# Substitutions in an antibody Fv directed at a Rieske domain-containing protein

The target was a Rieske domain-containing protein from Actinomycetota.

Target sequence: MSGVVVGRVDEIPVGEGRTFTVDGEQVAVYRMRDGSLRALGAVCPHLGGPLADGLTDDDAVVCPLHGRTYDLATGAELTGSGPGVCTHPVGAEPDGSIHISACRARTKP

Starting Fv, with heavy (HC) and light (LC) chains each numbered sequentially: VH: QVQLVQSGAEVKKPGSSVKVSCKASGYIPKIYVISWVRQAPGQGLEWIGGILTSLEITNYNAKFQGRVTITVDKSTTTAYMELSSLRSEDTAVYFCARVESNPDASFMEVWGQGTTVTVSS VL: DIQMTQSPSSLSASVGDRVTITCKASQSIDSYLAWYQQKPGKAPKFLIYAASNLDSGVPDRFSGSGSGTDFTLTISSLQPEDFATYFCQQTYDIPLTFGQGTKLEIK

Co-folded model of the target and the binder:
């Protein structure tokens, strides 16, 4: 349950994502319309596209390079091919700090 | 629990078009992918393309690019595949399938019953 | 495009036999491989995802193995209902591609 403080919630506009570095790993944190946070690995497994720039709605992220699409809840690639990304537990502290924990492993849903 | 029911068999002339429907019933998640696969008589399986239904993002096998259009009607949970400029080698059984994905895999979990399309002059 | 090559293309076997079907990818696909069973006149039936994970309800006489480029489907003791055509499919990159199939016939 260890986590790392990486920045502040107000650095992320609502409906957008921002990349943070956690122990040498790039993690994209998205600020959702309801105020909640989501976090995925920031690097598209296909060709390295920046997933922080790809939030489209509350459910999915589209890589801007080649349109690979990832489920915000599970990290699965949704267009039917290739590796997914890890999801990370993420939350905001009362002082507005963002806390990110290690990647969750996932198996068949 | 999810079932896919496809439209009936079609007999078409060369140069015409065919539009096959694939209606999903049972539990339908908010986000799902429908893929289209065909199988010519006595042959293997060939992926045509697919659609991510919530965002209507399509991917096509380049072999069919320009002749195929995949669409969805979200209000009826029905996907469509339209293939134009038909040739005799397009004679096949056309399947729809719902794709299940997780970070480690994707696969065609549920298949429609298939639609036979015959192209003859 | 990633080419999937199955062998053998056909195989005759008896009930109770152990059967092995192989699938080779033209490049590494890690473990992004699925196996399907298809009986004449029917849609394919999903069996295995991620090279080795059986779908629920698939009998445990079926197993899959491999990673990278070389994959194997094994049926440890053939039953009458296992006579069918088997396809592998890579799910690593588009276009999604299938092996040509292995027809398993009763001897």
């Amino acid at each position: 349950m260890s986590g790392v403080v990486v920045g502040r919630v107000d650095e992320i506009p609502v409906g957008e994502g921002r990349t943070f570095t956690v122990d040498g790993e790039q993690v994209a944190v998205y600020r959702m319309r309801d105020g909640s946070l989501r976090a995925l690995g920031a690097v598209c497994p296909h060709l390295g596209g920046p997933l922080a720039d790809g939030l489209t709605d509350d459910d999915a992220v589209v890589c801007p390079l080649h349109g690979r699409t990832y489920d915000l809840a599970t990290g699965a690639e949704l267009t039917g091919s290739g590796p997914g990304v890890c999801t990370h537990p993420v939350g905001a502290e009362p002082d507005g700090s963002i806390h990110i924990s290690a990647c969750r492993a996932r198996t068949k849903p | 629990q999810v079932q896919l029911v496809q439209s009936g068999a079609e007999v078409k002339k060369p140069g015409s078009s065919v539009k096959v429907s694939c209606k999903a019933s049972g539990y339908i998640p908010k986000i799902y992918v429908i893929s289209w696969v065909r199988q010519a008589p006595g042959q293997g399986l060939e992926w045509i393309g697919g659609i991510l239904t919530s965002l209507e993002i399509t991917n096509y096998n380049a072999k069919f690019q320009g002749r195929v259009t995949i669409t969805v009607d979200k209000s009826t949970t029905t996907a469509y595949m339209e293939l134009s400029s038909l040739r005799s080698e397009d004679t096949a059984v056309y399947f729809c399938a719902r794709v299940e994905s997780n970070p480690d895999a994707s696969f065609m979990e549920v298949w429609g019953q298939g639609t036979t399309v015959t192209v003859s002059s | 495009d990633i080419q999937m090559t199955q062998s053998p293309s056909s195989l005759s076997a008896s009930v109770g036999d152990r059967v092995t079907i192989t699938c080779k990818a033209s490049q590494s696909i890690d473990s992004y491989l699925a196996w399907y069973q298809q009986k004449p006149g029917k849609a394919p039936k999903f069996l295995i995802y991620a090279a080795s994970n059986l779908d629920s309800g698939v009998p445990d006489r079926f197993s899959g193995s491999g990673s990278g480029t070389d994959f194997t489907l094994t049926i440890s003791s053939l039953q009458p209902e296992d006579f069918a055509t088997y396809f592998c499919q890579q799910t690593y990159d588009i276009p999604l591609t299938f092996g040509q199939g292995t027809k398993l016939e009763i001897k």

All structures and binding effects here were computed, and experiments might show something different.

(1) HC E100I + LC Y49Q + LC T91D. Of the replaced residues, only LC T91 in CDR-L3 had a steady contact, a backbone hydrogen bond with target G82. The mutant looked like neither a better nor a worse predicted binder than the parent sequence, which was retained. In a shifted pose, LC Q49 engaged target S81 and G82, and LC D91 engaged target R68, G80 and S81. CDR-H3 lost its hydrogen bonds to target E77 and G84, so gains and losses may have cancelled.

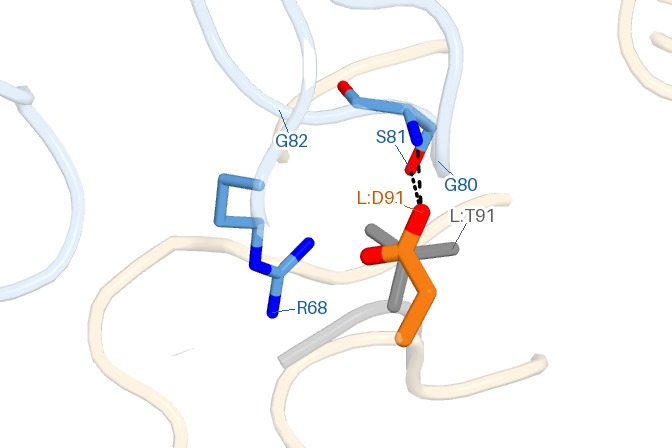
LC T91D with target R68, G80, S81 and G82, the old binder laid onto the new pose (old side chain gray, new orange, target blue). Only one of the repeated predictions is pictured each time, with dashes for its possible hydrogen bonds; only those that persist from model to model count as bonds in the text.

(2) LC D93Q. This CDR-L3 aspartate formed a salt bridge with target R68. Checked in silico, the substitution looked like a downgrade. No reliable pose emerged, but glutamine lacks the negative charge that complements arginine, which probably explained the loss.

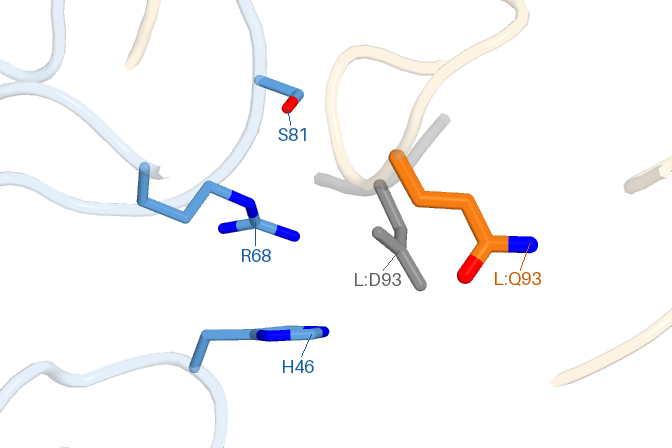
LC D93Q with target H46, R68 and S81.

(3) HC F107D. The phenylalanine, in CDR-H3, had no steady contact with the target. The substitution amounted to a downgrade in predicted binding. The complex was uncertain, and contacts did not explain the result. The ring may have supported the loop from within the Fv.

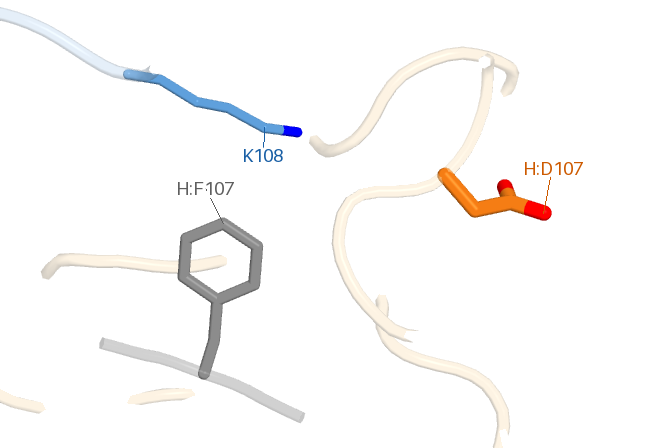
HC F107D with target K108, the mutant laid onto the earlier pose.

(4) HC P103V + LC Y49W + LC D55Y. HC P103 in CDR-H3 lay against target A76 and shared a backbone hydrogen bond with target G84. Neither LC residue made a lasting contact. As far as predicted binding went, the combination was detrimental, and the Fv could not be placed with confidence. Losing proline may have loosened the loop, although the LC substitutions could also have been responsible.

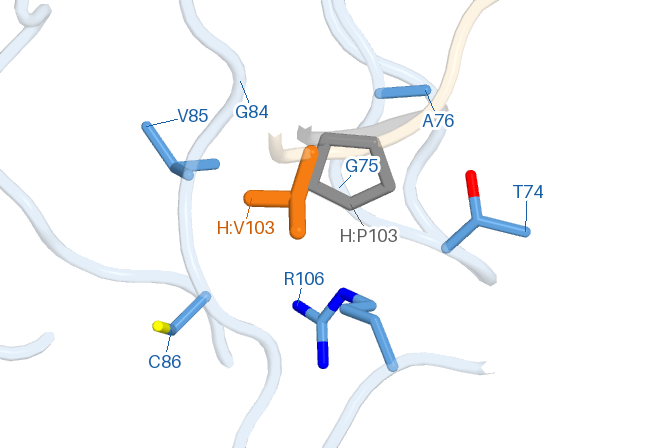
HC P103V with target residues including T74, A76, G84 and R106.

(5) HC F107D + LC Y32K + LC L96D. LC Y32 in CDR-L1 rested on target G82 and P83, LC L96 in CDR-L3 met target S81, and HC F107 had no steady partner. With these substitutions, predicted affinity fell, and no dependable pose was found. Charged groups probably suited this uncharged stretch poorly, but HC F107D had been unfavorable alone and might have accounted for the decline.

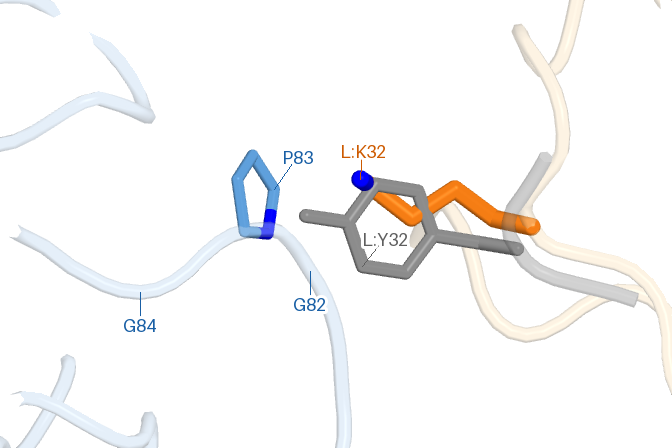
LC Y32K with target G82, P83 and G84, the mutant laid onto the earlier pose.

(6) HC K30L. This CDR-H1 lysine lay against target D59 and formed a salt bridge with it. The substitution merited a look because it impaired predicted binding. The new geometry was uncertain, but leucine cannot pair with a carboxylate, and this parent sequence may have depended on that pairing.

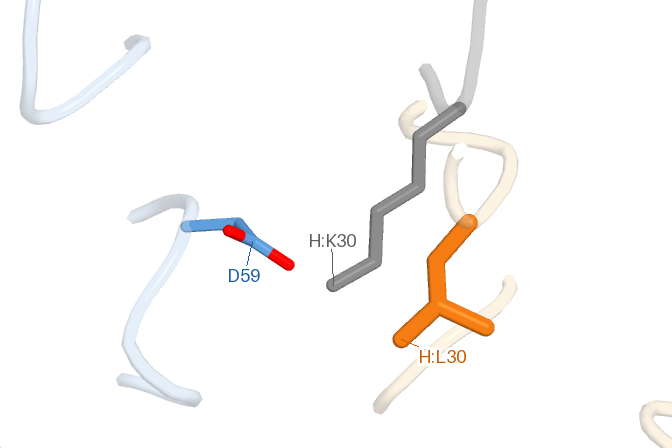
HC K30L with target D59.

(7) LC I94F. The isoleucine, in CDR-L3, only grazed target S81. The mutant looked like a far better predicted binder and became the parent sequence. The phenylalanine spread across target T79, G80 and S81, probably because a flat ring fits the backbone left exposed around a glycine. HC V33 gained contact with target T79, and HC I31 and HC S54 with target D58. The CDR-H1 contacts with target D59 were lost, including the salt bridge.

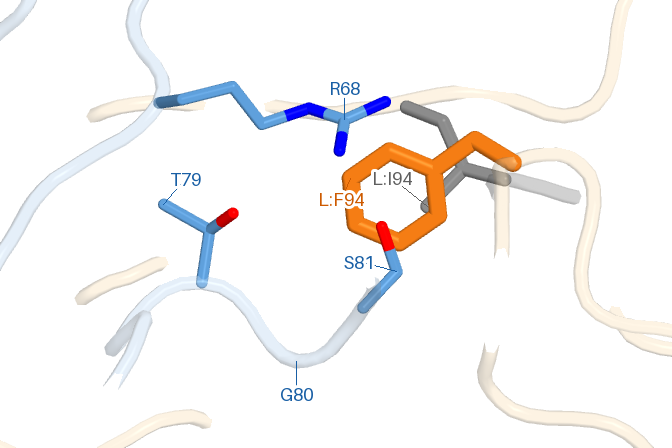
LC I94F with target R68, T79, G80 and S81.

(8) HC S106D + LC N53E + LC T91E. HC S106 in CDR-H3 hydrogen-bonded to the backbone of target G80, and LC T91 to that of target G82. LC N53 in CDR-L2 had no steady contact. In silico, the combination proved a large downgrade, with no reliable pose. Carboxylates crowded against the target backbone may have been costly to desolvate, but no substitution was tested alone.

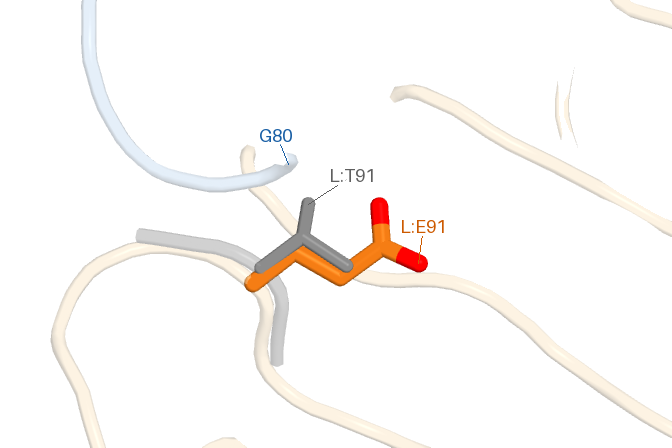
LC T91E with target G80, the mutant laid onto the earlier pose.

(9) HC V99Y. This CDR-H3 valine made only marginal contact with target G80. The substitution was best regarded as a severe downgrade to predicted binding. No convincing complex was obtained. Tyrosine may have been too large for the space beside the target loop.

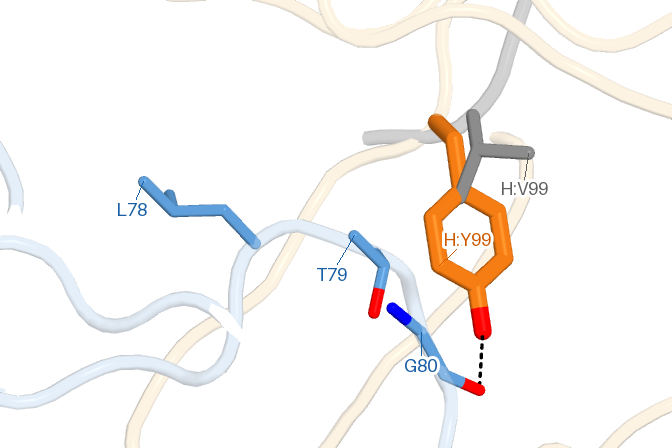
HC V99Y with target L78, T79 and G80.

(10) HC P103I + LC D93R + LC F94E. In the parent sequence, HC P103 contacted target T74 and R106, LC D93 paired with target R68, and LC F94 covered target T79 to S81. For predicted binding, the combination was highly detrimental, and the pose was unresolved. Placing arginine near arginine and removing the aromatic ring were both plausible causes, though neither could be separated from the loss of proline.

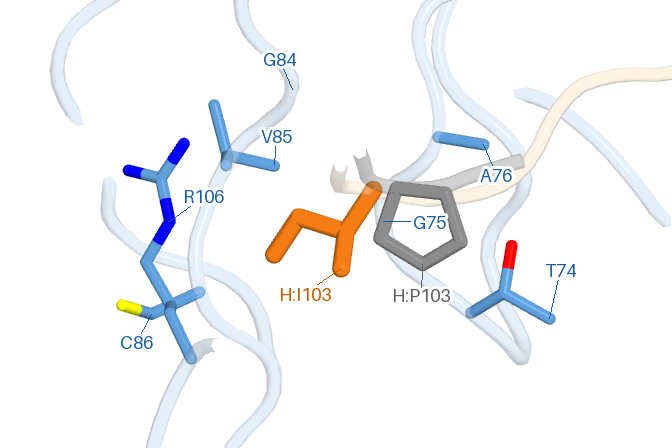
HC P103I with target residues including T74, A76, G84 and R106.

(11) HC V33T + HC D104N + LC Y32W. HC V33 in CDR-H1 touched target T79, HC D104 in CDR-H3 formed a salt bridge with target R106, and LC Y32 rested on target G82 and P83. Through these substitutions, predicted affinity rose, and the mutant became the parent sequence. HC T33 kept its packing and added a hydrogen bond to the backbone of target L78. LC W32 covered the same residues as tyrosine, while HC N104 gave up the salt bridge and only brushed target T107. Elsewhere, HC K30 again paired with target D59, and HC P103 with target G84. The added hydroxyl or the broader ring may have helped, but neither was isolated.

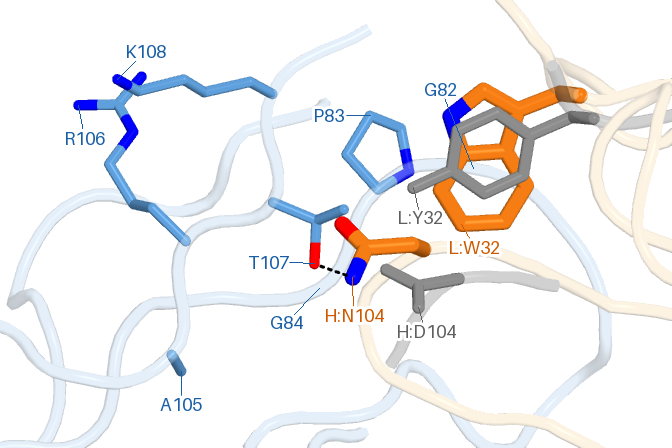
LC Y32W + HC D104N with target G82 to G84 and A105 to K108.

(12) LC Y92P. This CDR-L3 tyrosine lay against target P83, and its backbone hydrogen-bonded to target S81 and G82. The substitution was instructive because it greatly impaired predicted binding. Proline kept only the bond to target S81, and nearby LC F94 lost its packing against target R68 and its backbone bond to target S81. Lacking an amide hydrogen and restricting the main chain, proline probably disrupted the pairing between the loops.

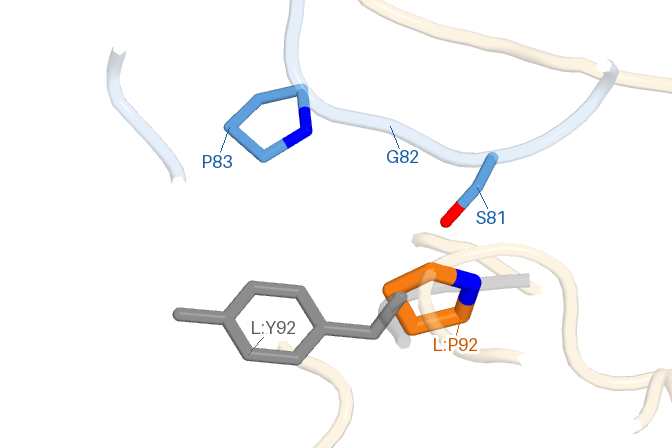
LC Y92P with target S81, G82 and P83.

(13) HC L55E. The leucine, in CDR-H2, lightly touched target T56, V62 and T69. The mutant looked like a worse predicted binder than the parent sequence. Glutamate settled against target V62 but brought its charge close to target D57, and the repulsion probably outweighed the packing.

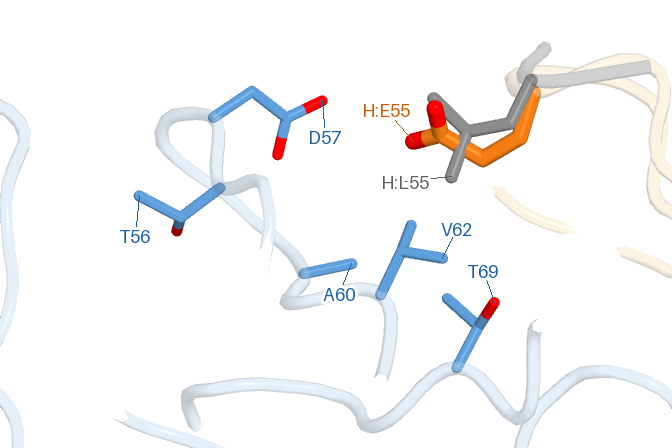
HC L55E with target T56, D57, A60, V62 and T69.

(14) LC D93I. The aspartate now had a backbone hydrogen bond to target S81 as well as its salt bridge with target R68. Tested computationally, the substitution looked like a major downgrade. Isoleucine scarcely reached target R68, the pose shifted, and HC T33 and HC L52 lost their packing against target T79. The salt bridge thus appeared to help orient the whole Fv.

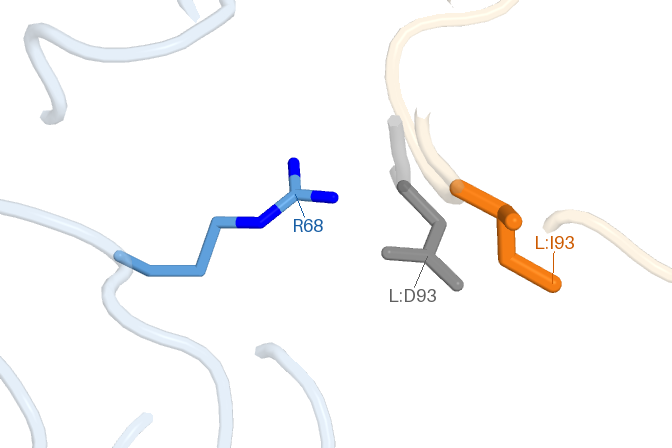
LC D93I with target R68, the old binder laid onto the new pose.

(15) LC D93N. The same aspartate, paired with target R68, was replaced by its amide. This counted as a downgrade in predicted binding. Asparagine only skimmed target H46 and R68, the pose again shifted, and HC S101 lost its hydrogen bond to target E77. Because asparagine nearly preserves the shape of aspartate, charge was probably what mattered, in agreement with the glutamine and isoleucine mutants.

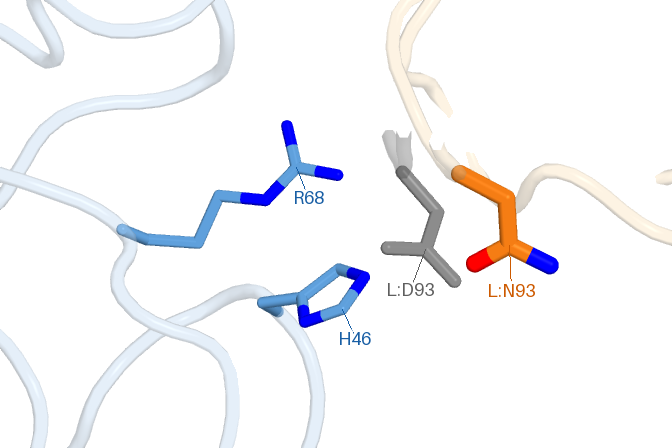
LC D93N with target H46 and R68, the old binder laid onto the new pose.

(16) HC N102T. This CDR-H3 asparagine made slight contact with target A76. As far as predicted binding went, the substitution was beneficial, and it was carried forward. Threonine touched target A76 and E77 only lightly. Elsewhere, HC S54 regained a hydrogen bond to target D58, and HC K30 lost its salt bridge. The local contacts did not explain the gain, although a β-branched residue may have steadied the loop.

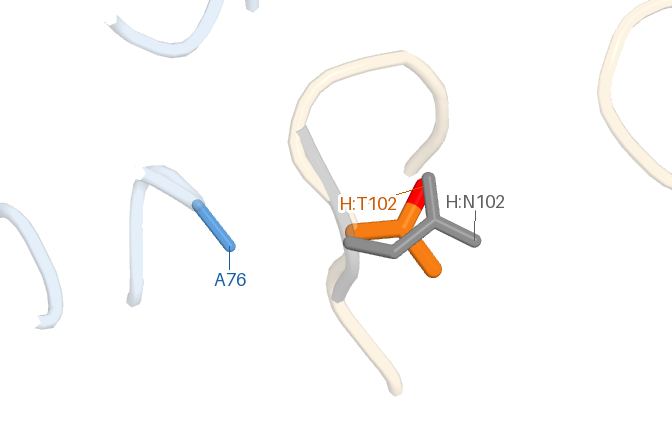
HC N102T with target A76.

Mutant 16 was the best design overall and was predicted to bind far better than the starting Fv. It carried HC V33T + HC N102T + HC D104N + LC Y32W + LC I94F.

Final sequence: VH: QVQLVQSGAEVKKPGSSVKVSCKASGYIPKIYTISWVRQAPGQGLEWIGGILTSLEITNYNAKFQGRVTITVDKSTTTAYMELSSLRSEDTAVYFCARVESTPNASFMEVWGQGTTVTVSS VL: DIQMTQSPSSLSASVGDRVTITCKASQSIDSWLAWYQQKPGKAPKFLIYAASNLDSGVPDRFSGSGSGTDFTLTISSLQPEDFATYFCQQTYDFPLTFGQGTKLEIK

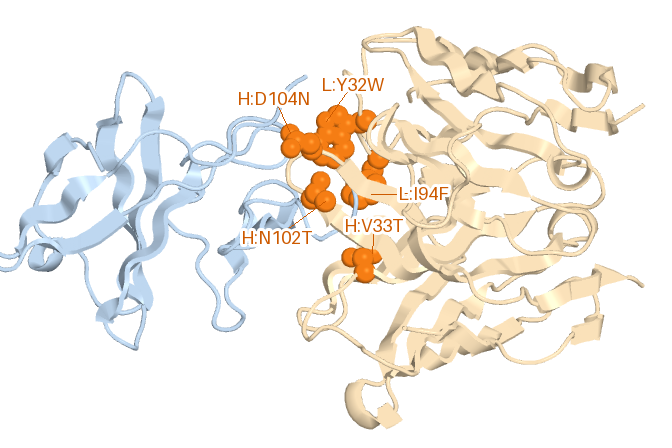
The final complex, with the target pale blue, the binder pale orange and the side chains that differ from the start as orange spheres.

The predictions favored a binder that gripped the target loop from E77 to G84 and placed an aspartate, LC D93, against target R68. Aromatic side chains suited the glycine-rich part of that loop, most clearly phenylalanine at LC 94. Tryptophan at LC 32, threonine at HC 33 and asparagine at HC 104 were favored as a group, and threonine at HC 102 on its own. The small hydroxyl-bearing residues HC T33, S101 and S106 bonded to the target backbone, as did the main chain of LC T91, LC Y92 and HC P103. Aliphatic HC I31 and L52 covered target L78. The salt bridge from HC K30 seemed useful in the starting Fv but dispensable later.

The predictions disfavored removing the negative charge at LC 93, proline at LC 92, a bulky ring at HC 99, and acidic residues at HC 55 or HC 107. On the weaker evidence of combined substitutions, they also disfavored crowding new charges against target G80 to P83.